# Mutating a nanobody against a bacterial leucine rich repeat variant

Target, a bacterial leucine rich repeat variant: MKQVPREYIRVGRPDVTESTLNGFVIDGEDMVRRRIAESERATAEMLEKLAGDHSRAVRKAVAANKSTPLSVLKILARDFDVDVRFSMAENNNLPESVLFILAKDENPYVSARAQAALARKAS

Starting nanobody, numbered sequentially like the target: EVQLVESGGGLVQPGGSLRLSCVGSGRISDLLFVGWYRQAPGQEPEFLARILWDGIINYADSVKGRFTISRDLAKSTVYLQMDYLKPEDTAVYYCNALSDGPDGSAWGQGTQVTVSS

Here is the predicted structure of the unmutated complex.
Amino acid sequence: MKQVPREYIRVGRPDVTESTLNGFVIDGEDMVRRRIAESERATAEMLEKLAGDHSRAVRKAVAANKSTPLSVLKILARDFDVDVRFSMAENNNLPESVLFILAKDENPYVSARAQAALARKAS
Amino acid sequence: EVQLVESGGGLVQPGGSLRLSCVGSGRISDLLFVGWYRQAPGQEPEFLARILWDGIINYADSVKGRFTISRDLAKSTVYLQMDYLKPEDTAVYYCNALSDGPDGSAWGQGTQVTVSS
């Protein structure tokens, strides 16, 4: 009953190999995949794969990762889950091109938050 | 910039099947994703399925196991196979795509699916 803490801890270690991370991107449980998505060790390829993850918590983590490619951020800005899109609109460090997508969102809370972020960058 | 045309809708009895097609004007492998939504009268649009550029597929829980998305890259076409149709599946079905360019979201005009005895 302690296997989750061991694998969770392992993927956060500085000595973890890229091969081990790639394995858990494919076969890890939600919590482990989320920690990889949060990691500064995650490669662009890992983040591209995790952008399509069935767990919204994993997709939210990909959207928040500083290493996430712009094309992946655009996919997530059009994610089918409003919670993913709203969490992105709350991120002060998104590129303007991604914020423009969110500013046109059909959900008024997402679009208003993104519009406010764009206004702050313009000032 | 990309144009999408849906087809394959129609009238079907409960328990029946339909296959919808979405034909894109360019290569669909160049799109970030292609997917399907539906909207019944008086309801909000509902996500059904999408296929990402790398082939990863997402399904809404409401249709998982009954609907299957696929693509034929040579024909620039994305399909939605709908099995075990119910009256609650009655809606206009829309194809949607995202490209990497400016103003990258595109929608088809929709195709009507009616499930009724």

All structures and effects described here come from computation, and none from experiment.

## Leu32Ile

What happens when the binder's Leu32, in CDR1, becomes isoleucine?

Result: The mutation is predicted to be strongly deleterious. Leu32 rests against the target's Ile75, but the mutant has no reliable binding position. Isoleucine is equally hydrophobic and branches closer to the backbone, so shape probably matters here. The starting sequence remains the working design.

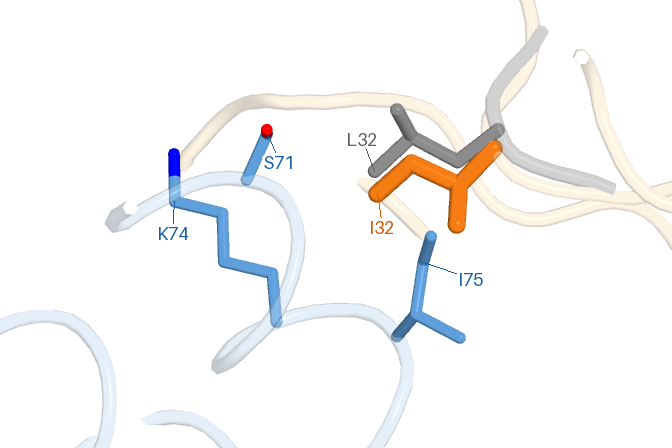
Leu32Ile laid onto the earlier pose, with the old side chain gray, the new one orange, and target Ser71, Lys74 and Ile75 blue. Each close-up shows one of several predicted models, with close polar atoms joined by dashes; some don't hold up in repeat predictions, and the text doesn't count them.

## Leu98Asp

How does aspartate fare in place of Leu98, in CDR3?

Result: The mutant scores far below the working design. Leu98 lies against target Arg78, and with aspartate the complex cannot be modelled with confidence. Although an acid could pair with arginine, this spot seems to need nonpolar contact with its long side chain.

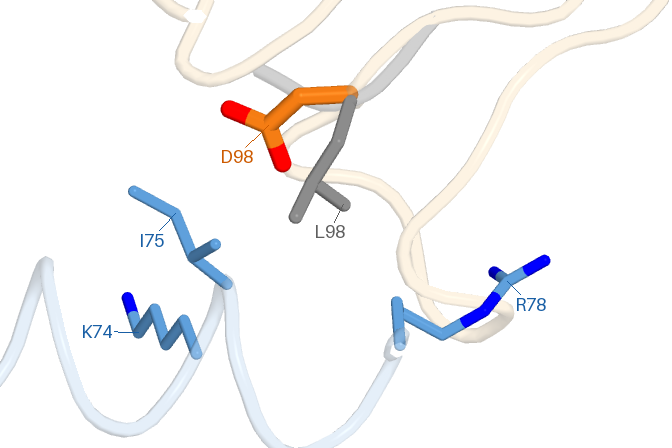
Leu98Asp overlaid on the earlier pose, with target Lys74, Ile75 and Arg78.

## Asp100Trp

What does tryptophan do at position 100 of CDR3?

Result: The predicted effect is strongly negative. Asp100 holds target Lys74 through a salt bridge and a backbone hydrogen bond, while the mutant finds no dependable placement. The bulky ring may crowd the site or distort the loop.

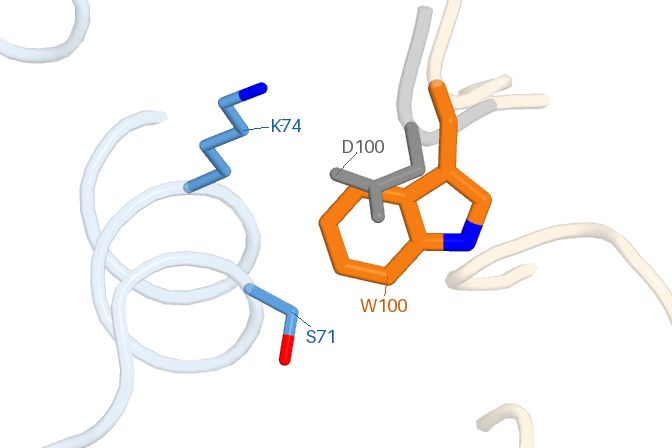
Asp100Trp superimposed on the earlier pose, with target Ser71 and Lys74.

## Ser105Leu

What follows from replacing Ser105, in CDR3, with leucine?

Result: This mutant falls far below the working design. Ser105 hydrogen-bonds to target Arg78, and with leucine the binding arrangement becomes uncertain. A purely nonpolar side chain is plausibly a poor neighbor for the arginine's charged tip.

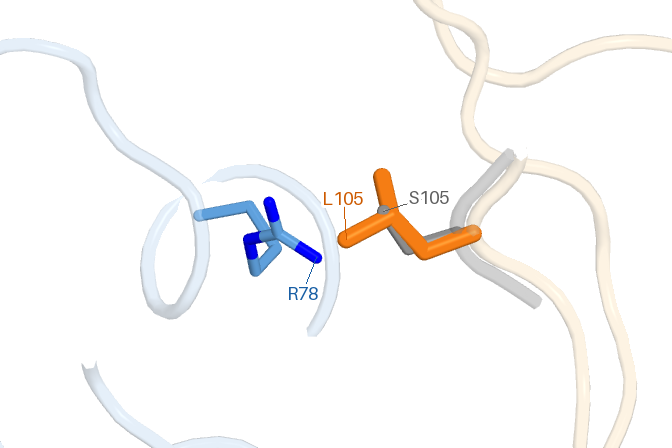
Ser105Leu laid onto the earlier pose, with target Arg78.

## Phe33Ala

What is the effect of alanine in place of Phe33, in CDR1?

Result: The change is predicted to be highly deleterious. The Phe33 ring sits against target Arg78, and without it no convincing complex emerges. Aromatic rings make good partners for arginine, and a methyl group probably leaves a gap.

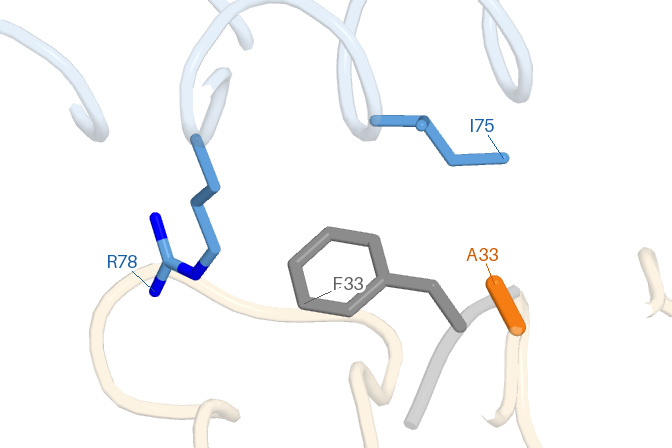
Phe33Ala, with target Ile75 and Arg78.

## Asn58Val

How does the binder respond to valine at position 58 of CDR2?

Result: The mutant scores far below the working design. Asn58 hydrogen-bonds to the backbone of target Gly52 and leans on target Phe80. Valine's side chain cannot form that bond, which may be why the mutant has no credible placement.

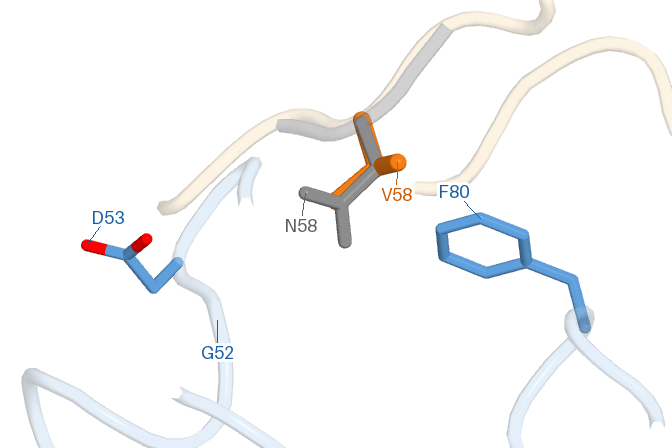
Asn58Val overlaid on the earlier pose, with target Gly52, Asp53 and Phe80.

## Ser105Asp

What happens when the binder's Ser105 becomes aspartate?

Result: The mutation is predicted to be beneficial. The serine's hydrogen bond to target Arg78 becomes a salt bridge. A carboxylate suits arginine in both charge and geometry, so it probably makes a better polar partner than the short hydroxyl. Ser105Asp enters the working design.

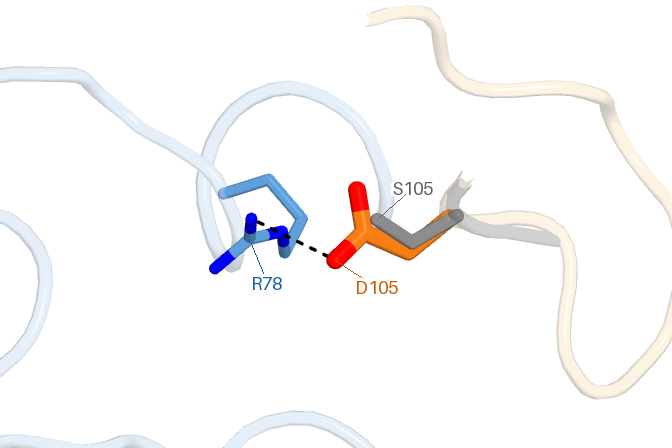
Ser105Asp, with target Arg78.

## Trp53Phe

How does phenylalanine compare with Trp53, in CDR2?

Result: The mutant scores above the working design. Tryptophan rests on target Glu48, and phenylalanine keeps that contact while also reaching target Ile75. The smaller ring seems to fit better against this helical surface, where isoleucine offers a hydrophobic partner. The working design is now Ser105Asp+Trp53Phe.

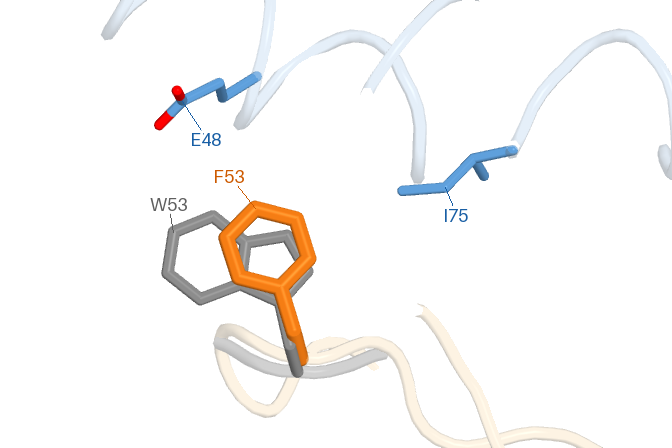
Trp53Phe, with target Glu48 and Ile75.

## Asn58Asp

What does aspartate do in place of the binder's Asn58?

Result: The predicted effect is strongly negative. Asn58 bonds to the target's Gly52 backbone and touches Phe80, whereas the mutant cannot be placed reliably. Aspartate has nearly the same shape but, like valine, lacks a side-chain hydrogen-bond donor, which suggests that the amide matters. Its charge may also be unwelcome near target Asp53.

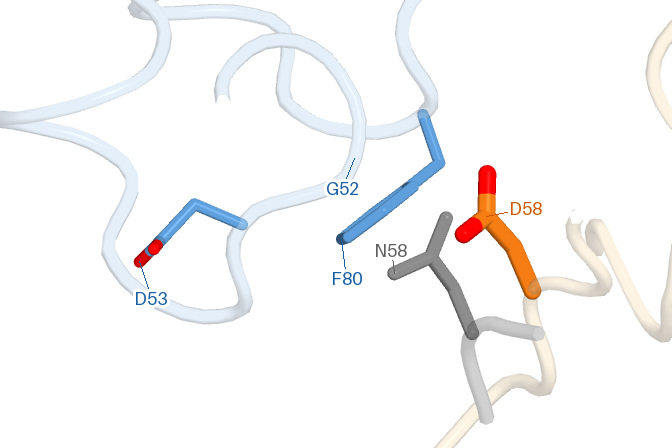
Asn58Asp, with target Gly52, Asp53 and Phe80.

## Asp54Asn

What follows from changing Asp54, in CDR2, to asparagine?

Result: The predicted effect is positive. Asp54 only grazes target Glu48 and Lys49, while asparagine hydrogen-bonds to the Glu48 backbone. The amide supplies a donor and removes a negative charge near the glutamate, and either could help. The working design becomes Ser105Asp+Trp53Phe+Asp54Asn.

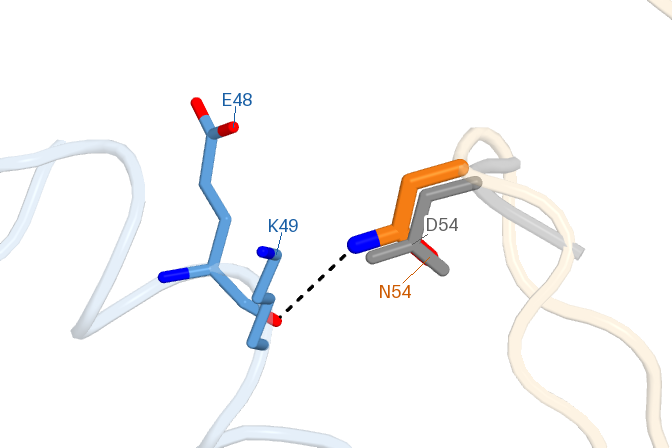
Asp54Asn, with target Glu48 and Lys49.

## Asp105Asn

How does asparagine fare in place of the binder's Asp105?

Result: The mutation is predicted to be neutral. The salt bridge to target Arg78 dwindles to a faint contact, with no evident cost. Charge alone therefore seems not to account for aspartate's earlier advantage over serine, and the contacts leave the reason open. Asp105 stays.

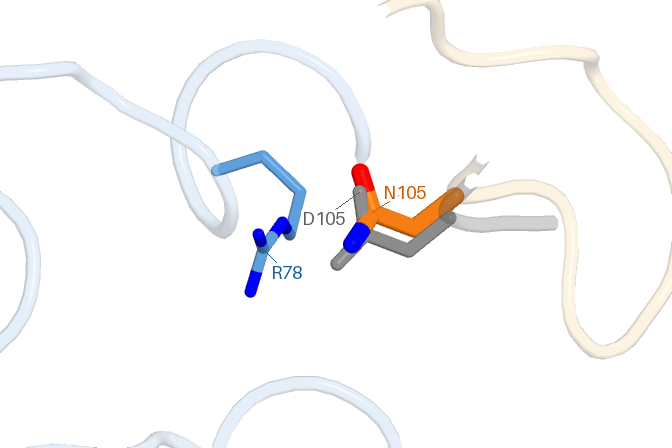
Asp105Asn, with target Arg78.

## Leu32Ile

What does isoleucine at binder position 32 do in the current working design?

Result: The mutant scores far below it. Leu32 still sits on target Ile75, and isoleucine again leaves the binding position uncertain. The mutations gained elsewhere do not appear to relax the shape requirement here.

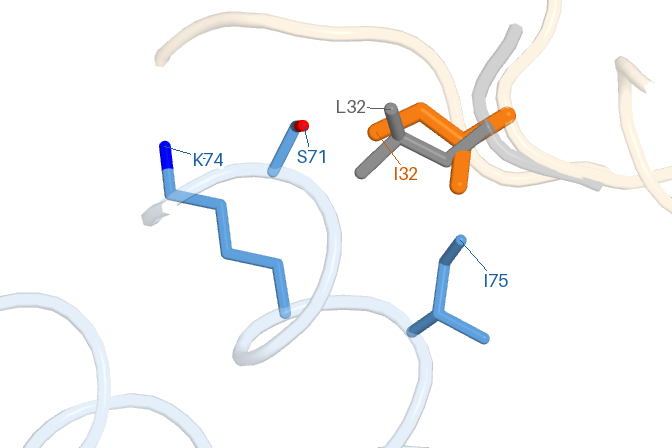
Leu32Ile, with target Ser71, Lys74 and Ile75.

## Leu52Phe

What happens when Leu52, in CDR2, becomes phenylalanine?

Result: The change is predicted to be severely deleterious. Leu52 merely brushes target Ala51, Gly52 and Ile75, yet the mutant yields no trustworthy complex. Light contact need not mean spare room: the ring may collide with the target helix or shift the binder's loop.

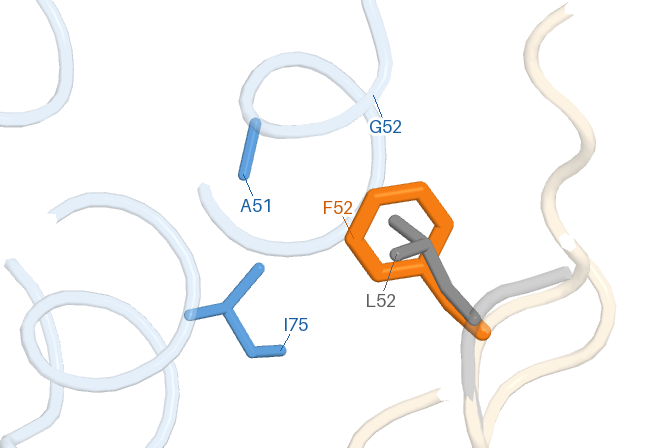
Leu52Phe, with target Ala51, Gly52 and Ile75.

## Val34Thr

What is the effect of threonine in place of Val34, in CDR1?

Result: The mutant scores about level with the working design. Neither residue makes lasting contact with the target, and their similar shapes probably leave the loop undisturbed. Val34 is retained.

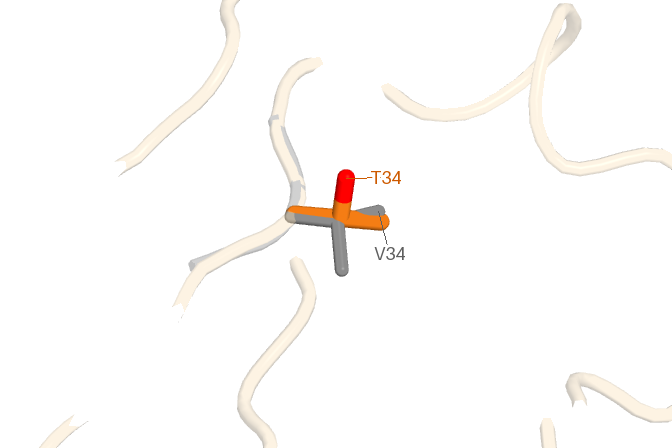
Val34Thr, with no target residue near enough to draw.

## Leu32Phe

How does phenylalanine compare with the binder's Leu32?

Result: The predicted effect is negative. Leucine contacts target Ile75, and the ring extends to target Ser71 and Lys74 as well. Elsewhere, however, binder Phe33 loses touch with Ile75, binder Leu98 leaves Lys74, and binder Asp103 loses its salt bridge to target Lys104. The larger residue seems to gain contacts by displacing other parts of the interface, so Leu32 stays.

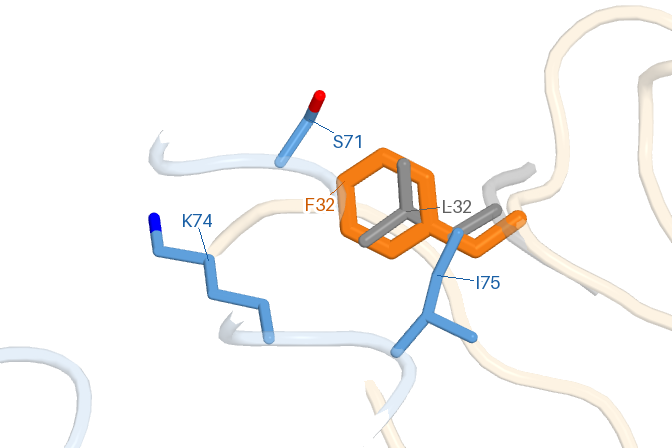
Leu32Phe, with target Ser71, Lys74 and Ile75.

## Asn54Val

What does valine do in place of the binder's Asn54?

Result: The mutant scores below the working design. The hydrogen bond to the target's Glu48 backbone gives way to simple packing, and binder Ile56 loses its contact with target Lys49. Valine is uncharged too, so asparagine's advantage over both valine and aspartate plausibly comes from its donor. Asn54 is kept.

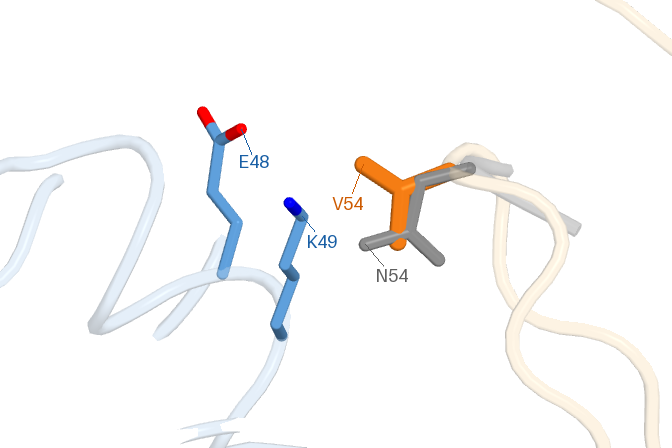
Asn54Val, with target Glu48 and Lys49.

## Asp100Glu

What follows from replacing the binder's Asp100 with glutamate?

Result: The predicted effect is negligible. In the working design Asp100 forms a salt bridge with target Lys74, whereas Glu100 engages that lysine through a backbone hydrogen bond. The salt bridge thus looks replaceable, and tryptophan's earlier penalty may owe more to bulk or hydrophobicity. Asp100 remains.

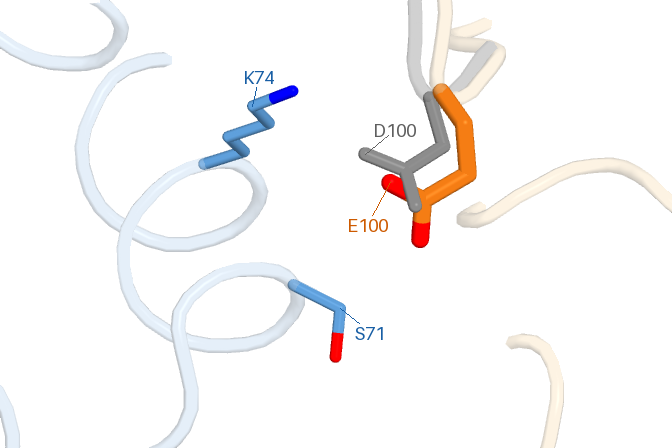
Asp100Glu, with target Ser71 and Lys74.

## Asp103Glu

How does glutamate fare in place of Asp103, in CDR3?

Result: This change is predicted to be neutral. Asp103 pairs with target Lys104, while the longer glutamate has no consistent target contact. The pair probably contributes little, as is common for salt bridges exposed to water. The working design keeps Asp103.

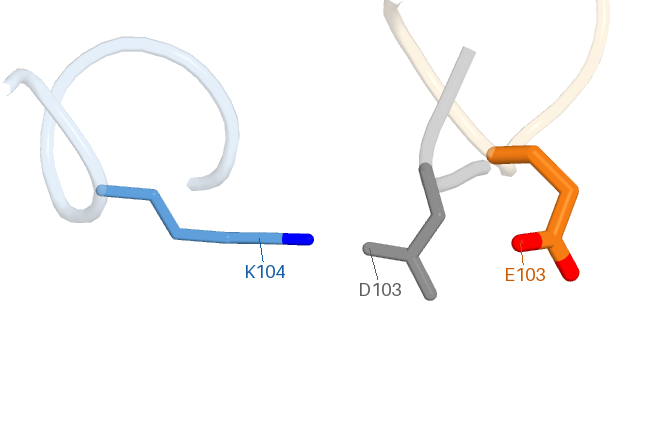
Asp103Glu, with target Lys104.

## Asp105Tyr

What happens when the binder's Asp105 becomes tyrosine?

Result: The mutant scores roughly the same as the working design. Tyrosine lies against target Arg78 in place of the salt bridge, and binder Leu98 gains contact with target Ile75. An aromatic ring seems to be another workable partner for this arginine, so size alone is unlikely to explain leucine's earlier penalty here. Asp105 is retained.

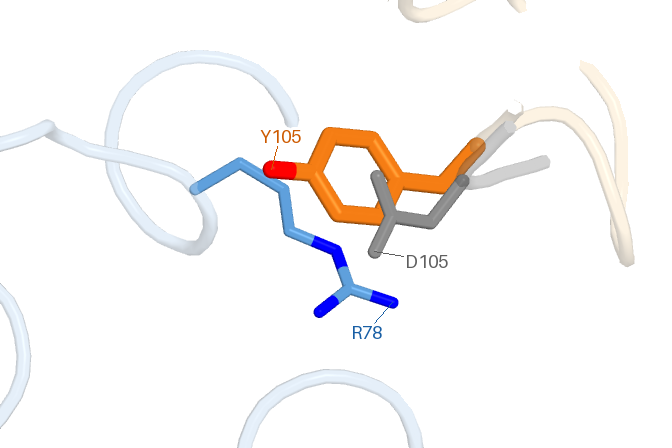
Asp105Tyr, with target Arg78.

## Trp53Phe+Asp54Asn+Ser105Asp

The best design overall carries these three mutations. It scores far above the starting nanobody, and its interface is predicted with confidence.

Final sequence: EVQLVESGGGLVQPGGSLRLSCVGSGRISDLLFVGWYRQAPGQEPEFLARILFNGIINYADSVKGRFTISRDLAKSTVYLQMDYLKPEDTAVYYCNALSDGPDGDAWGQGTQVTVSS

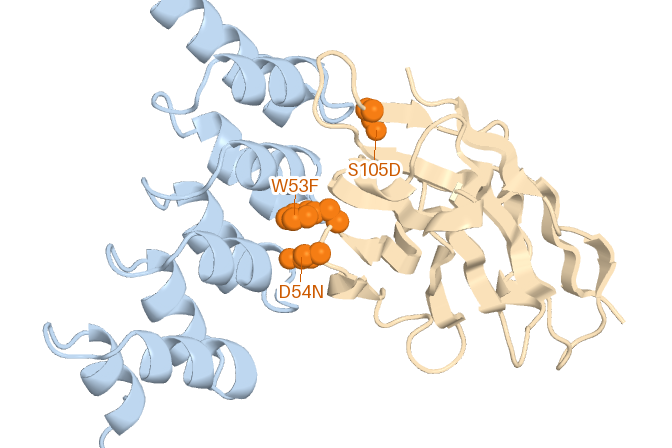
The final complex, with the target pale blue, the binder pale orange, and the side chains that differ from the start as orange spheres.

## What this target wants from a binder

The predictions favor closely fitted hydrophobic side chains around the target's helical residues Lys74, Ile75 and Arg78. Binder Leu32 rests on Ile75, Phe33 spans Ile75 and Arg78, and Leu98 lies against Lys74 and Arg78. At binder position 53, phenylalanine is preferred to tryptophan and covers both Glu48 and Ile75 of the target.

Along the target's Glu48 to Gly52 stretch, the predictions favor neutral amides that can hydrogen-bond to the backbone: binder Asn54 for Glu48 and Asn58 for Gly52. Binder Ile56 packs on the same stretch. In the neighboring target loop, Phe80 meets binder Phe47, Arg50 and Asn58, and Asp79 pairs with Arg50, which also lies near the like-charged target Arg59. Positions 47, 50 and 56 were never mutated, so their preferences are unknown.

The acidic residues of CDR3 face the target's Lys74, Lys104 and Arg78, but each of these salt bridges can be lost individually at little predicted cost. Glutamate serves about as well as aspartate at 100 or 103, as does asparagine or tyrosine at 105.

The predictions disfavor isoleucine or phenylalanine at binder position 32, alanine at 33, phenylalanine at 52, aspartate or valine at 54 and 58, aspartate at 98, tryptophan at 100 and leucine at 105. Overall, they favor keeping the fit of the hydrophobic contacts and giving the target's backbone hydrogen-bond donors, rather than simply adding bulk or charge.